The site on this target, the toxin component of a bacterial toxin-antitoxin system, poses a mixed chemical problem. Acidic side chains and exposed backbone lie along a loop and strand, flanked by aromatic and aliphatic residues. A binder has to cover greasy surface while compensating any polar groups it strips of water.

Target sequence: MEFVFDPLKSDSSLAKHGIDFLAAQQLWNDSELLELPARTTGEPRSLVIGRIGLKHWSAVITYRDQSIRLISVRRSRPEEVELYEQF

Starting nanobody (VHH): QVQLVESGGGLVQAGGTLKLSCAASGSISSMTRMAWYRQAPGKQRELVASIFRADVTNYADSVKGRFTISKDNAENTLYLRMNSLKPEDTAVYYCKAIYDSWYERETYWGQGTQVTVSS

In silico complex, binder last:
């Protein structure tokens, strides 16, 4: 399985949110990673919520053939952390 | 409800190979994640390998390069191929499946299959 992403969005995420899309791939090391269908028109997307170290991160992804496309990553909002920890 | 039944365990000499299967009573294509855990006597259950819906895999450091997790959605079966087995791999191996929704996380466990690796 490969991760794909726009390098410019990854750079912007690092500057804006403190994580690039290479580092964000560590979310898939979280045994409790939560993946929920995101509401979208058109291409189906998922919201994943998980931990890297002590911090919670939320990513929007879509699936491309045999790849995961990372669309955006940011710190999880309080309600997303609550959902992750309820589960 | 989904039932999970593991098979393929047994006694094997160190350096040997085993292939574990986990048969599901329903579709596994909707599971957000499936995994193998193991528990040795007197120890806590630990994650061995996991596979996400998109076939992204994760392995415990102790098994990387030796074990391979895979699934077959058409057969509703999860697999663990174990090569270069060591005595420390001796444990009961459990299959786990997770279905995530906005309302709840449903977790299913199998009954386990014993793997014993003799020196």
């Amino acid at each position: 399985m490969e991760f794909v992403f726009d390098p410019l969005k990854s750079d912007s995420s690092l500057a804006k949110h403190g994580i690039d899309f290479l580092a964000a791939q560590q979310l898939w090391n979280d045994s409790e990673l939560l993946e929920l269908p995101a509401r979208t028109t058109g291409e189906p997307r998922s919201l994943v919520i998980g931990r890297i170290g002590l911090k919670h991160w939320s990513a929007v992804i879509t699936y491309r053939d045999q790849s995961i496309r990372l669309i955006s990553v940011r710190r999880s909002r309080p309600e997303e952390v609550e959902l992750y920890e309820q589960f | 409800q989904v039932q999970l039944v593991e098979s393929g365990g047994g006694l094997v000499q160190a350096g040997g190979t085993l292939k574990l299967s986990c048969a599901a009573s329903g579709s596994i294509s909707s599971m957000t994640r499936m995994a193998w855990y193991r528990q040795a006597p007197g120890k806590q259950r630990e994650l061995v390998a996991s596979i996400f819906r998109a076939d992204v895999t994760n392995y415990a450091d102790s098994v990387k390069g030796r074990f391979t997790i895979s699934k077959d959605n058409a057969e509703n079966t999860l697999y663990l191929r174990m090569n270069s087995l060591k005595p420390e791999d001796t444990a009961v191996y459990y299959c786990k499946a997770i279905y995530d929704s906005w309302y709840e996380r449903e977790t299913y466990w199998g009954q386990g299959t014993q793997v014993t690796v003799s020196s």

All structures here are computed, and every binding outcome is inferred from them rather than measured. Numbering is sequential along each chain, not an antibody scheme. Each step mutates the parent, the best design so far.

## Step 1: Val56Leu

Val56, in the binder's CDR2, rests against target Trp28 and Ile68. With Val56Leu, the binder is predicted to bind about as before. Leucine also reaches target Met1 and Phe3, but binder Asn58 loses its hydrogen bond to target Asn29, so gain and loss may cancel. The parent stays.

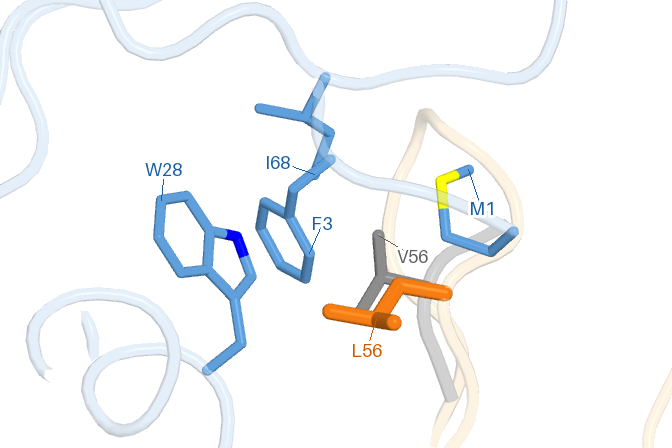
Val56Leu, with the old side chain gray, the new one orange, and target Met1, Phe3, Trp28 and Ile68 blue. These views use one predicted model apiece and draw its polar contacts as dashes; only those that persist from model to model count as bonds in the text.

## Step 2: Arg53Gly

Arg53 in CDR2 forms a salt bridge with target Glu35. The Arg53Gly variant is predicted to bind far better and becomes the parent.

Glycine only grazes target Tyr63, but its neighbours rearrange. Binder Phe52 trades target Leu33 for Met1 and Tyr63, binder Asp55 meets target Gln66, and binder Ala54 leaves target Tyr63 and Ile68. The gain probably comes from this resettling of the loop.

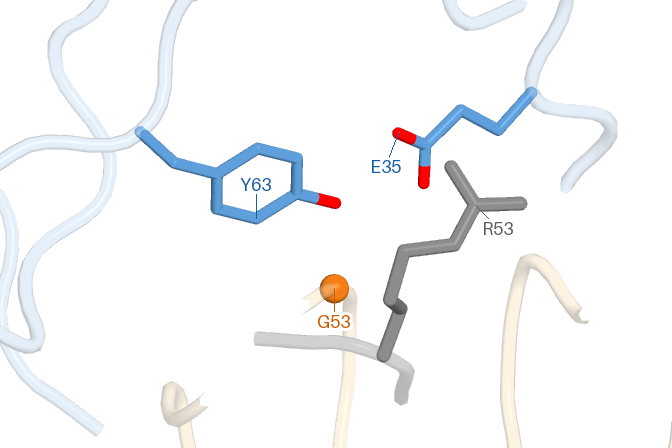
Arg53Gly beside target Glu35 and Tyr63.

## Step 3: Asp100Lys, Trp102Phe, Arg105Ile

All three sit in CDR3. Asp100 touches target Leu34 and hydrogen-bonds to the Glu35 backbone. Trp102 lies against target Leu36, Pro37, Leu47 and Leu83 and bonds to the Pro37 backbone. Arg105 pairs with the charge of target Glu32, bonds to the Glu32 and Leu33 backbone, and touches Phe87.

The prediction for this variant is much weaker binding, so the parent stays. No reliable pose emerges. Lost backbone hydrogen bonds are a plausible cause, though the mutations cannot be judged separately here.

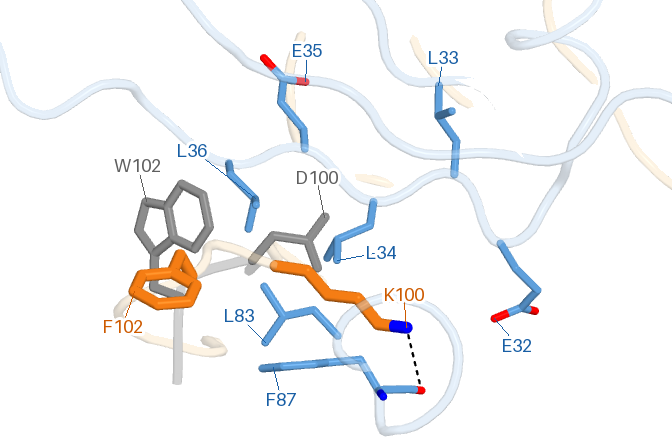
Asp100Lys and Trp102Phe with target Glu32 through Leu36, Leu83 and Phe87.

## Step 4: Tyr103Glu

Tyr103 in CDR3 just brushes target Phe87. Through Tyr103Glu, predicted affinity falls steeply, and the mutation is dropped. The variant cannot be placed with confidence. So faint a contact does not explain the loss, though added negative charge may be unwelcome near an acidic site.

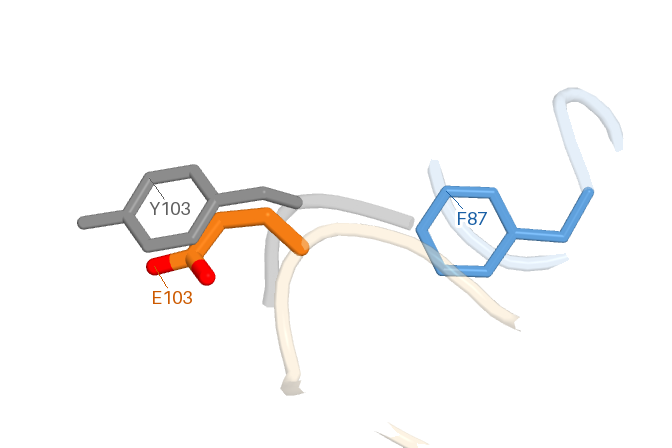
Tyr103Glu laid onto the parent's pose, near target Phe87.

## Step 5: Thr32Arg, Phe52Ile, Tyr103Thr

Binder Thr32, in CDR1, touches target Glu35; Phe52 sits against target Met1, Trp28 and Tyr63; and Tyr103 skims target Phe87. In silico, these mutations together should lower affinity greatly, and none is kept. No dependable pose remains. Removing the ring at 52 could undo the CDR2 packing, but that effect is not isolated.

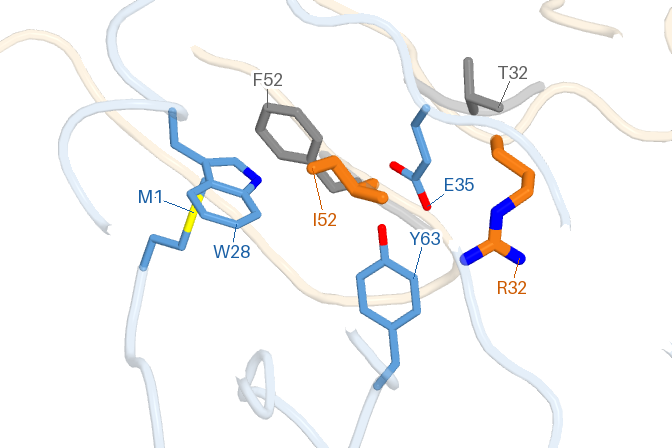
Phe52Ile and Thr32Arg with target Met1, Trp28, Glu35 and Tyr63.

## Step 6: Ala54Gly

Ala54 in CDR2 has no lasting target contact in the parent. With Ala54Gly, the binder is expected to bind more readily, and the mutation carries forward. Gly54 lightly meets target Tyr63 and Gln66, while binder Asp55 lets go of that glutamine. The contacts explain little; adjacent glycines may allow a less strained turn.

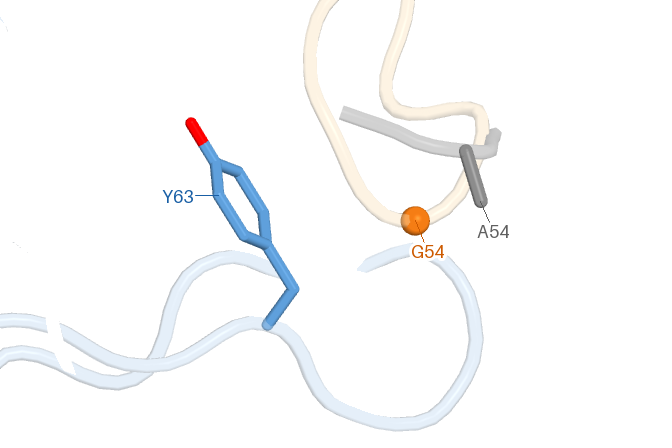
Ala54Gly near target Tyr63.

## Step 7: Tyr103Val

Binder Tyr103 still makes only glancing contact with target Phe87. The Tyr103Val variant is modelled as binding about equally, and the parent stays. Valine keeps the same light touch. The ring appears dispensable, which suggests that the trouble in step 4 lies with glutamate itself.

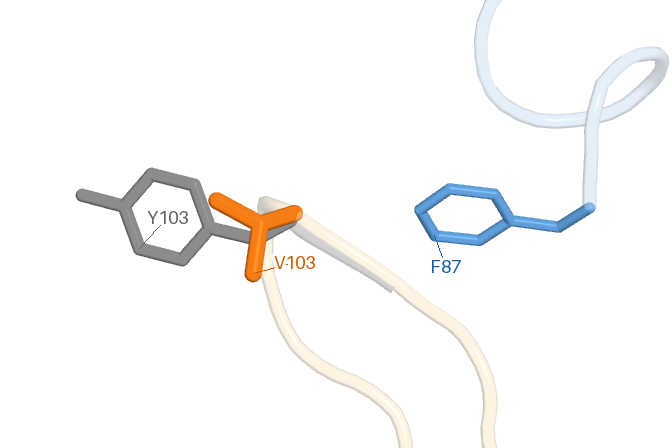
Tyr103Val near target Phe87.

## Step 8: Asp100Asn

Binder Asp100 leans on target Leu34 and bonds to the Glu35 backbone. For Asp100Asn the computed result is weaker binding, so aspartate stays. Asparagine preserves those interactions and adds packing against target Glu35, so the contacts do not account for the decline. The carboxylate might help organize the binder's own arginines.

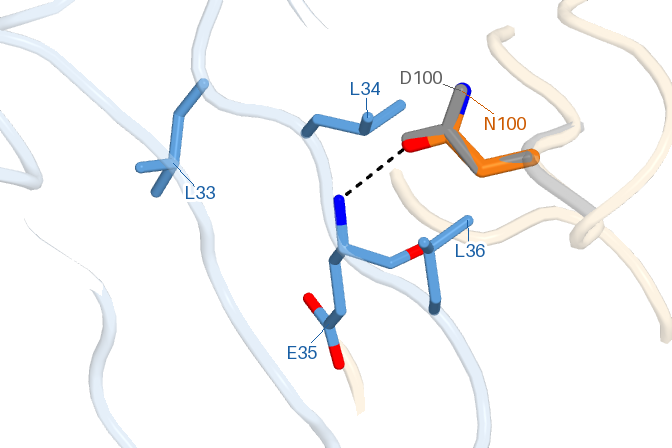
Asp100Asn along target Leu33, Leu34, Glu35 and Leu36.

## Step 9: Arg33Asn

Arg33 in CDR1 hydrogen-bonds to the backbone of target Ser31 and Leu33. Through Arg33Asn, modelled affinity drops sharply, and the parent stays.

Asparagine hardly reaches those residues, and the pose shifts. Binder Phe52 exchanges target Met1 and Tyr63 for Leu33, Val56 moves from target Tyr63 to Trp28, and binder Lys96 gains a salt bridge to target Glu32. The amide is probably too short to anchor the loop as arginine does.

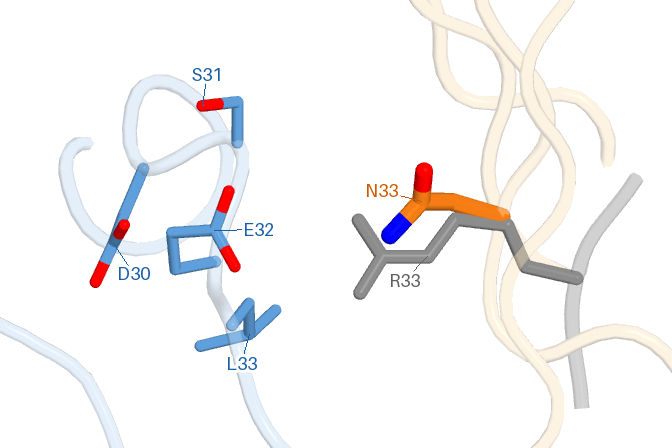
Arg33Asn beside target Asp30, Ser31, Glu32 and Leu33.

## Step 10: Gly53Arg

Binder Gly53 grazes target Tyr63, and this mutation restores the starting residue. In silico, Gly53Arg should leave affinity about unchanged, so glycine stays. Arginine now rests on target Tyr63 without its former salt bridge. Step 2 therefore shows no general need for glycine here: with Gly54 present, the loop may be flexible enough to accommodate arginine.

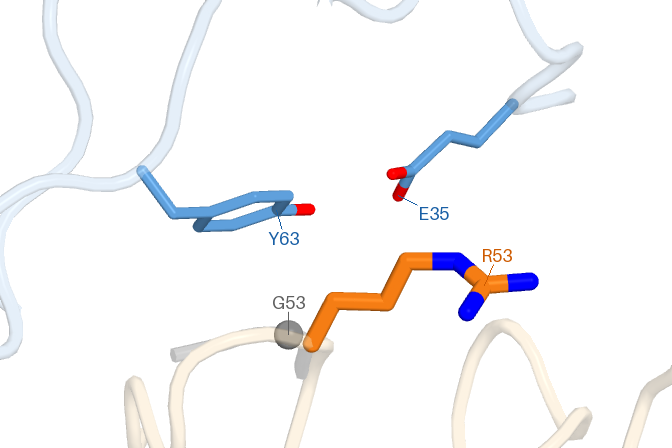
Gly53Arg with target Glu35 and Tyr63.

## Step 11: Val56Ala

Binder Val56 now contacts target Met1, Tyr63, Gln66, Ser67 and Ile68. With Val56Ala, the binder is predicted to bind much as before, and the parent stays. Alanine retains only Tyr63 and Ile68. Together with step 1, this suggests that the size of a nonpolar side chain matters little here.

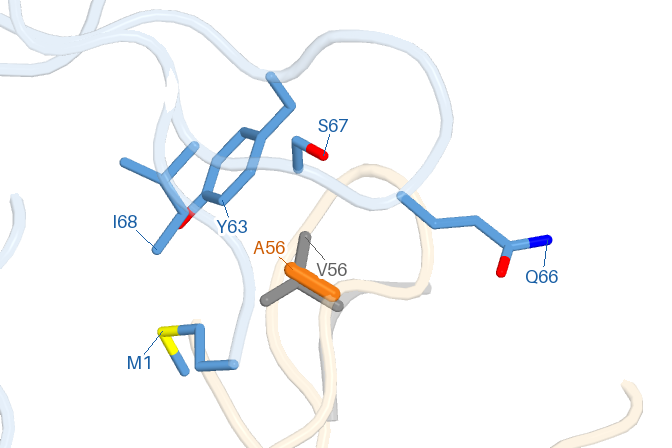
Val56Ala among target Met1, Tyr63, Gln66, Ser67 and Ile68.

## Step 12: Arg33Glu

Binder Arg33 holds the backbone of target Ser31 and Leu33. The Arg33Glu variant is expected to bind far worse and is discarded. It has no trustworthy pose. Glutamate cannot donate hydrogen bonds to backbone carbonyls, and target Asp30 and Glu32 probably repel it.

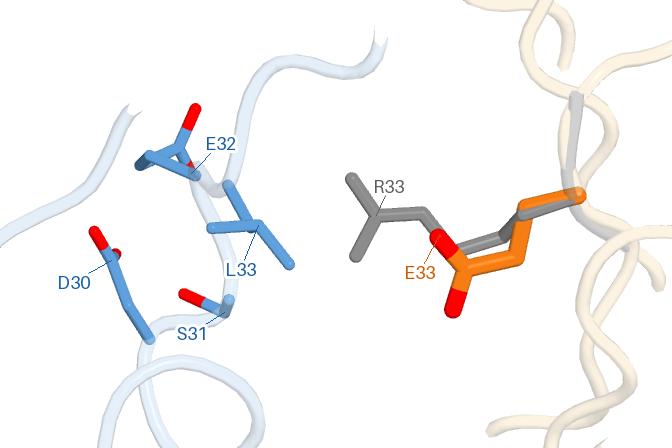
Arg33Glu laid onto the parent's pose, beside target Asp30 through Leu33.

## Step 13: Arg105His

Binder Arg105 bonds to the backbone of target Glu32 and Leu33, forms a salt bridge with Glu32 and touches Phe87. The prediction for Arg105His is a large loss of binding, so arginine stays. No convincing pose is found. Shorter and mostly neutral, histidine likely supplies neither the reach nor the charge.

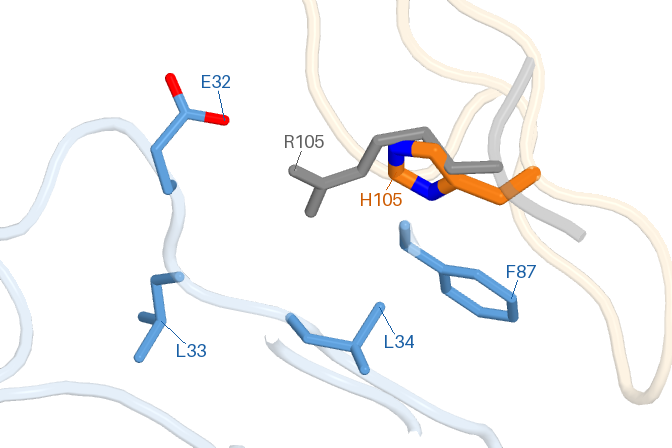
Arg105His laid onto the parent's pose, with target Glu32, Leu33, Leu34 and Phe87.

## Step 14: Asn58Lys, Tyr103Val, Glu106Lys

Asn58 in CDR2 touches target Met1. In CDR3, Tyr103 brushes target Phe87, and Glu106 has no stable partner on the target. Through these mutations, predicted affinity rises, and all three enter the parent.

Their contacts stay the same, while binder Arg105 gains packing against target Leu34. A more positive binder may suit the acidic site. Tyr103Val alone is neutral in step 7, which points toward the lysines, but neither can be credited individually.

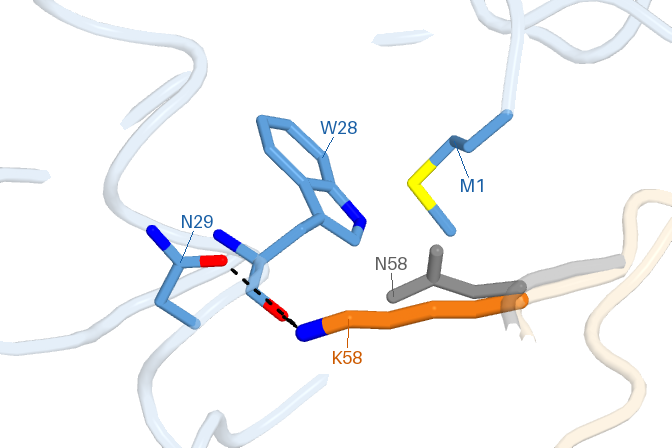
Asn58Lys near target Met1, Trp28 and Asn29.

## Step 15: Arg33Tyr

In the new parent, Arg33 still bonds to the backbone of target Ser31 and Leu33. In silico, Arg33Tyr should lower affinity severely, and it is not kept. The binder's placement becomes uncertain. Like asparagine and glutamate, tyrosine lacks the long, positively charged hydrogen-bond donor that this loop seems to require.

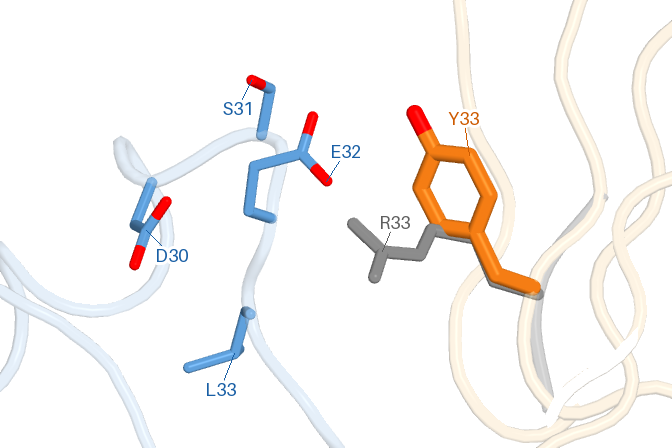
Arg33Tyr laid onto the parent's pose, beside target Asp30 through Leu33.

## Step 16: Phe52Tyr

Binder Phe52 nestles against target Met1, Trp28 and Tyr63. With Phe52Tyr, computed binding holds about steady, and phenylalanine stays. Tyrosine meets the same residues, suggesting that the ring does the work and the hydroxyl is merely tolerated.

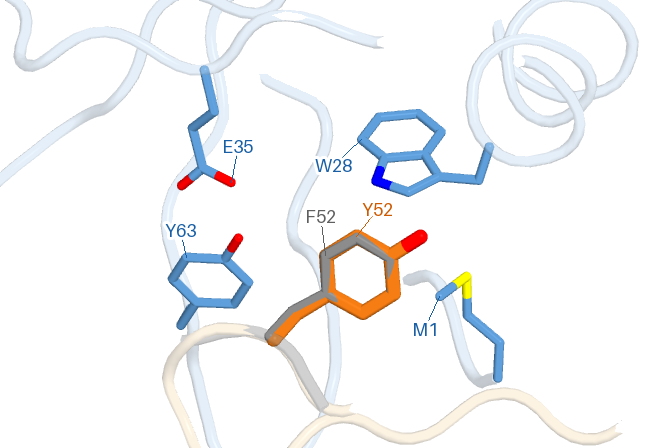
Phe52Tyr with target Met1, Trp28, Glu35 and Tyr63.

## The resulting design

The best design carries Arg53Gly, Ala54Gly, Asn58Lys, Tyr103Val and Glu106Lys. It is predicted to bind far better than the starting nanobody, with a confidently modelled interface.

Final sequence: QVQLVESGGGLVQAGGTLKLSCAASGSISSMTRMAWYRQAPGKQRELVASIFGGDVTKYADSVKGRFTISKDNAENTLYLRMNSLKPEDTAVYYCKAIYDSWVERKTYWGQGTQVTVSS

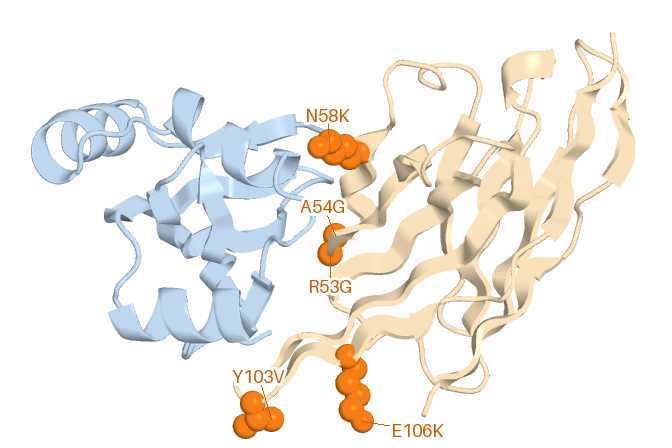
The final complex, with the target pale blue, the binder pale orange and the mutated side chains as orange spheres.

## What this target wants

The predictions favor a binder that hydrogen-bonds to the target backbone between Ser31 and Pro37. Arginines at binder positions 33 and 105 appear central, and aspartate is preferred to its amide at 100. Binder Trp102 joins a backbone bond to packing on a leucine-rich patch, although it is never tested alone.

In CDR2, they favor a ring at 52, either phenylalanine or tyrosine, against target Met1, Trp28 and Tyr63, followed by a turn containing glycine. Binder position 56 accepts small to medium aliphatic side chains, 103 accepts tyrosine or valine, and lysines at 58 and 106 may help. The changes to avoid are replacing Arg33 or Arg105, neutralizing Asp100, and placing glutamate at 103.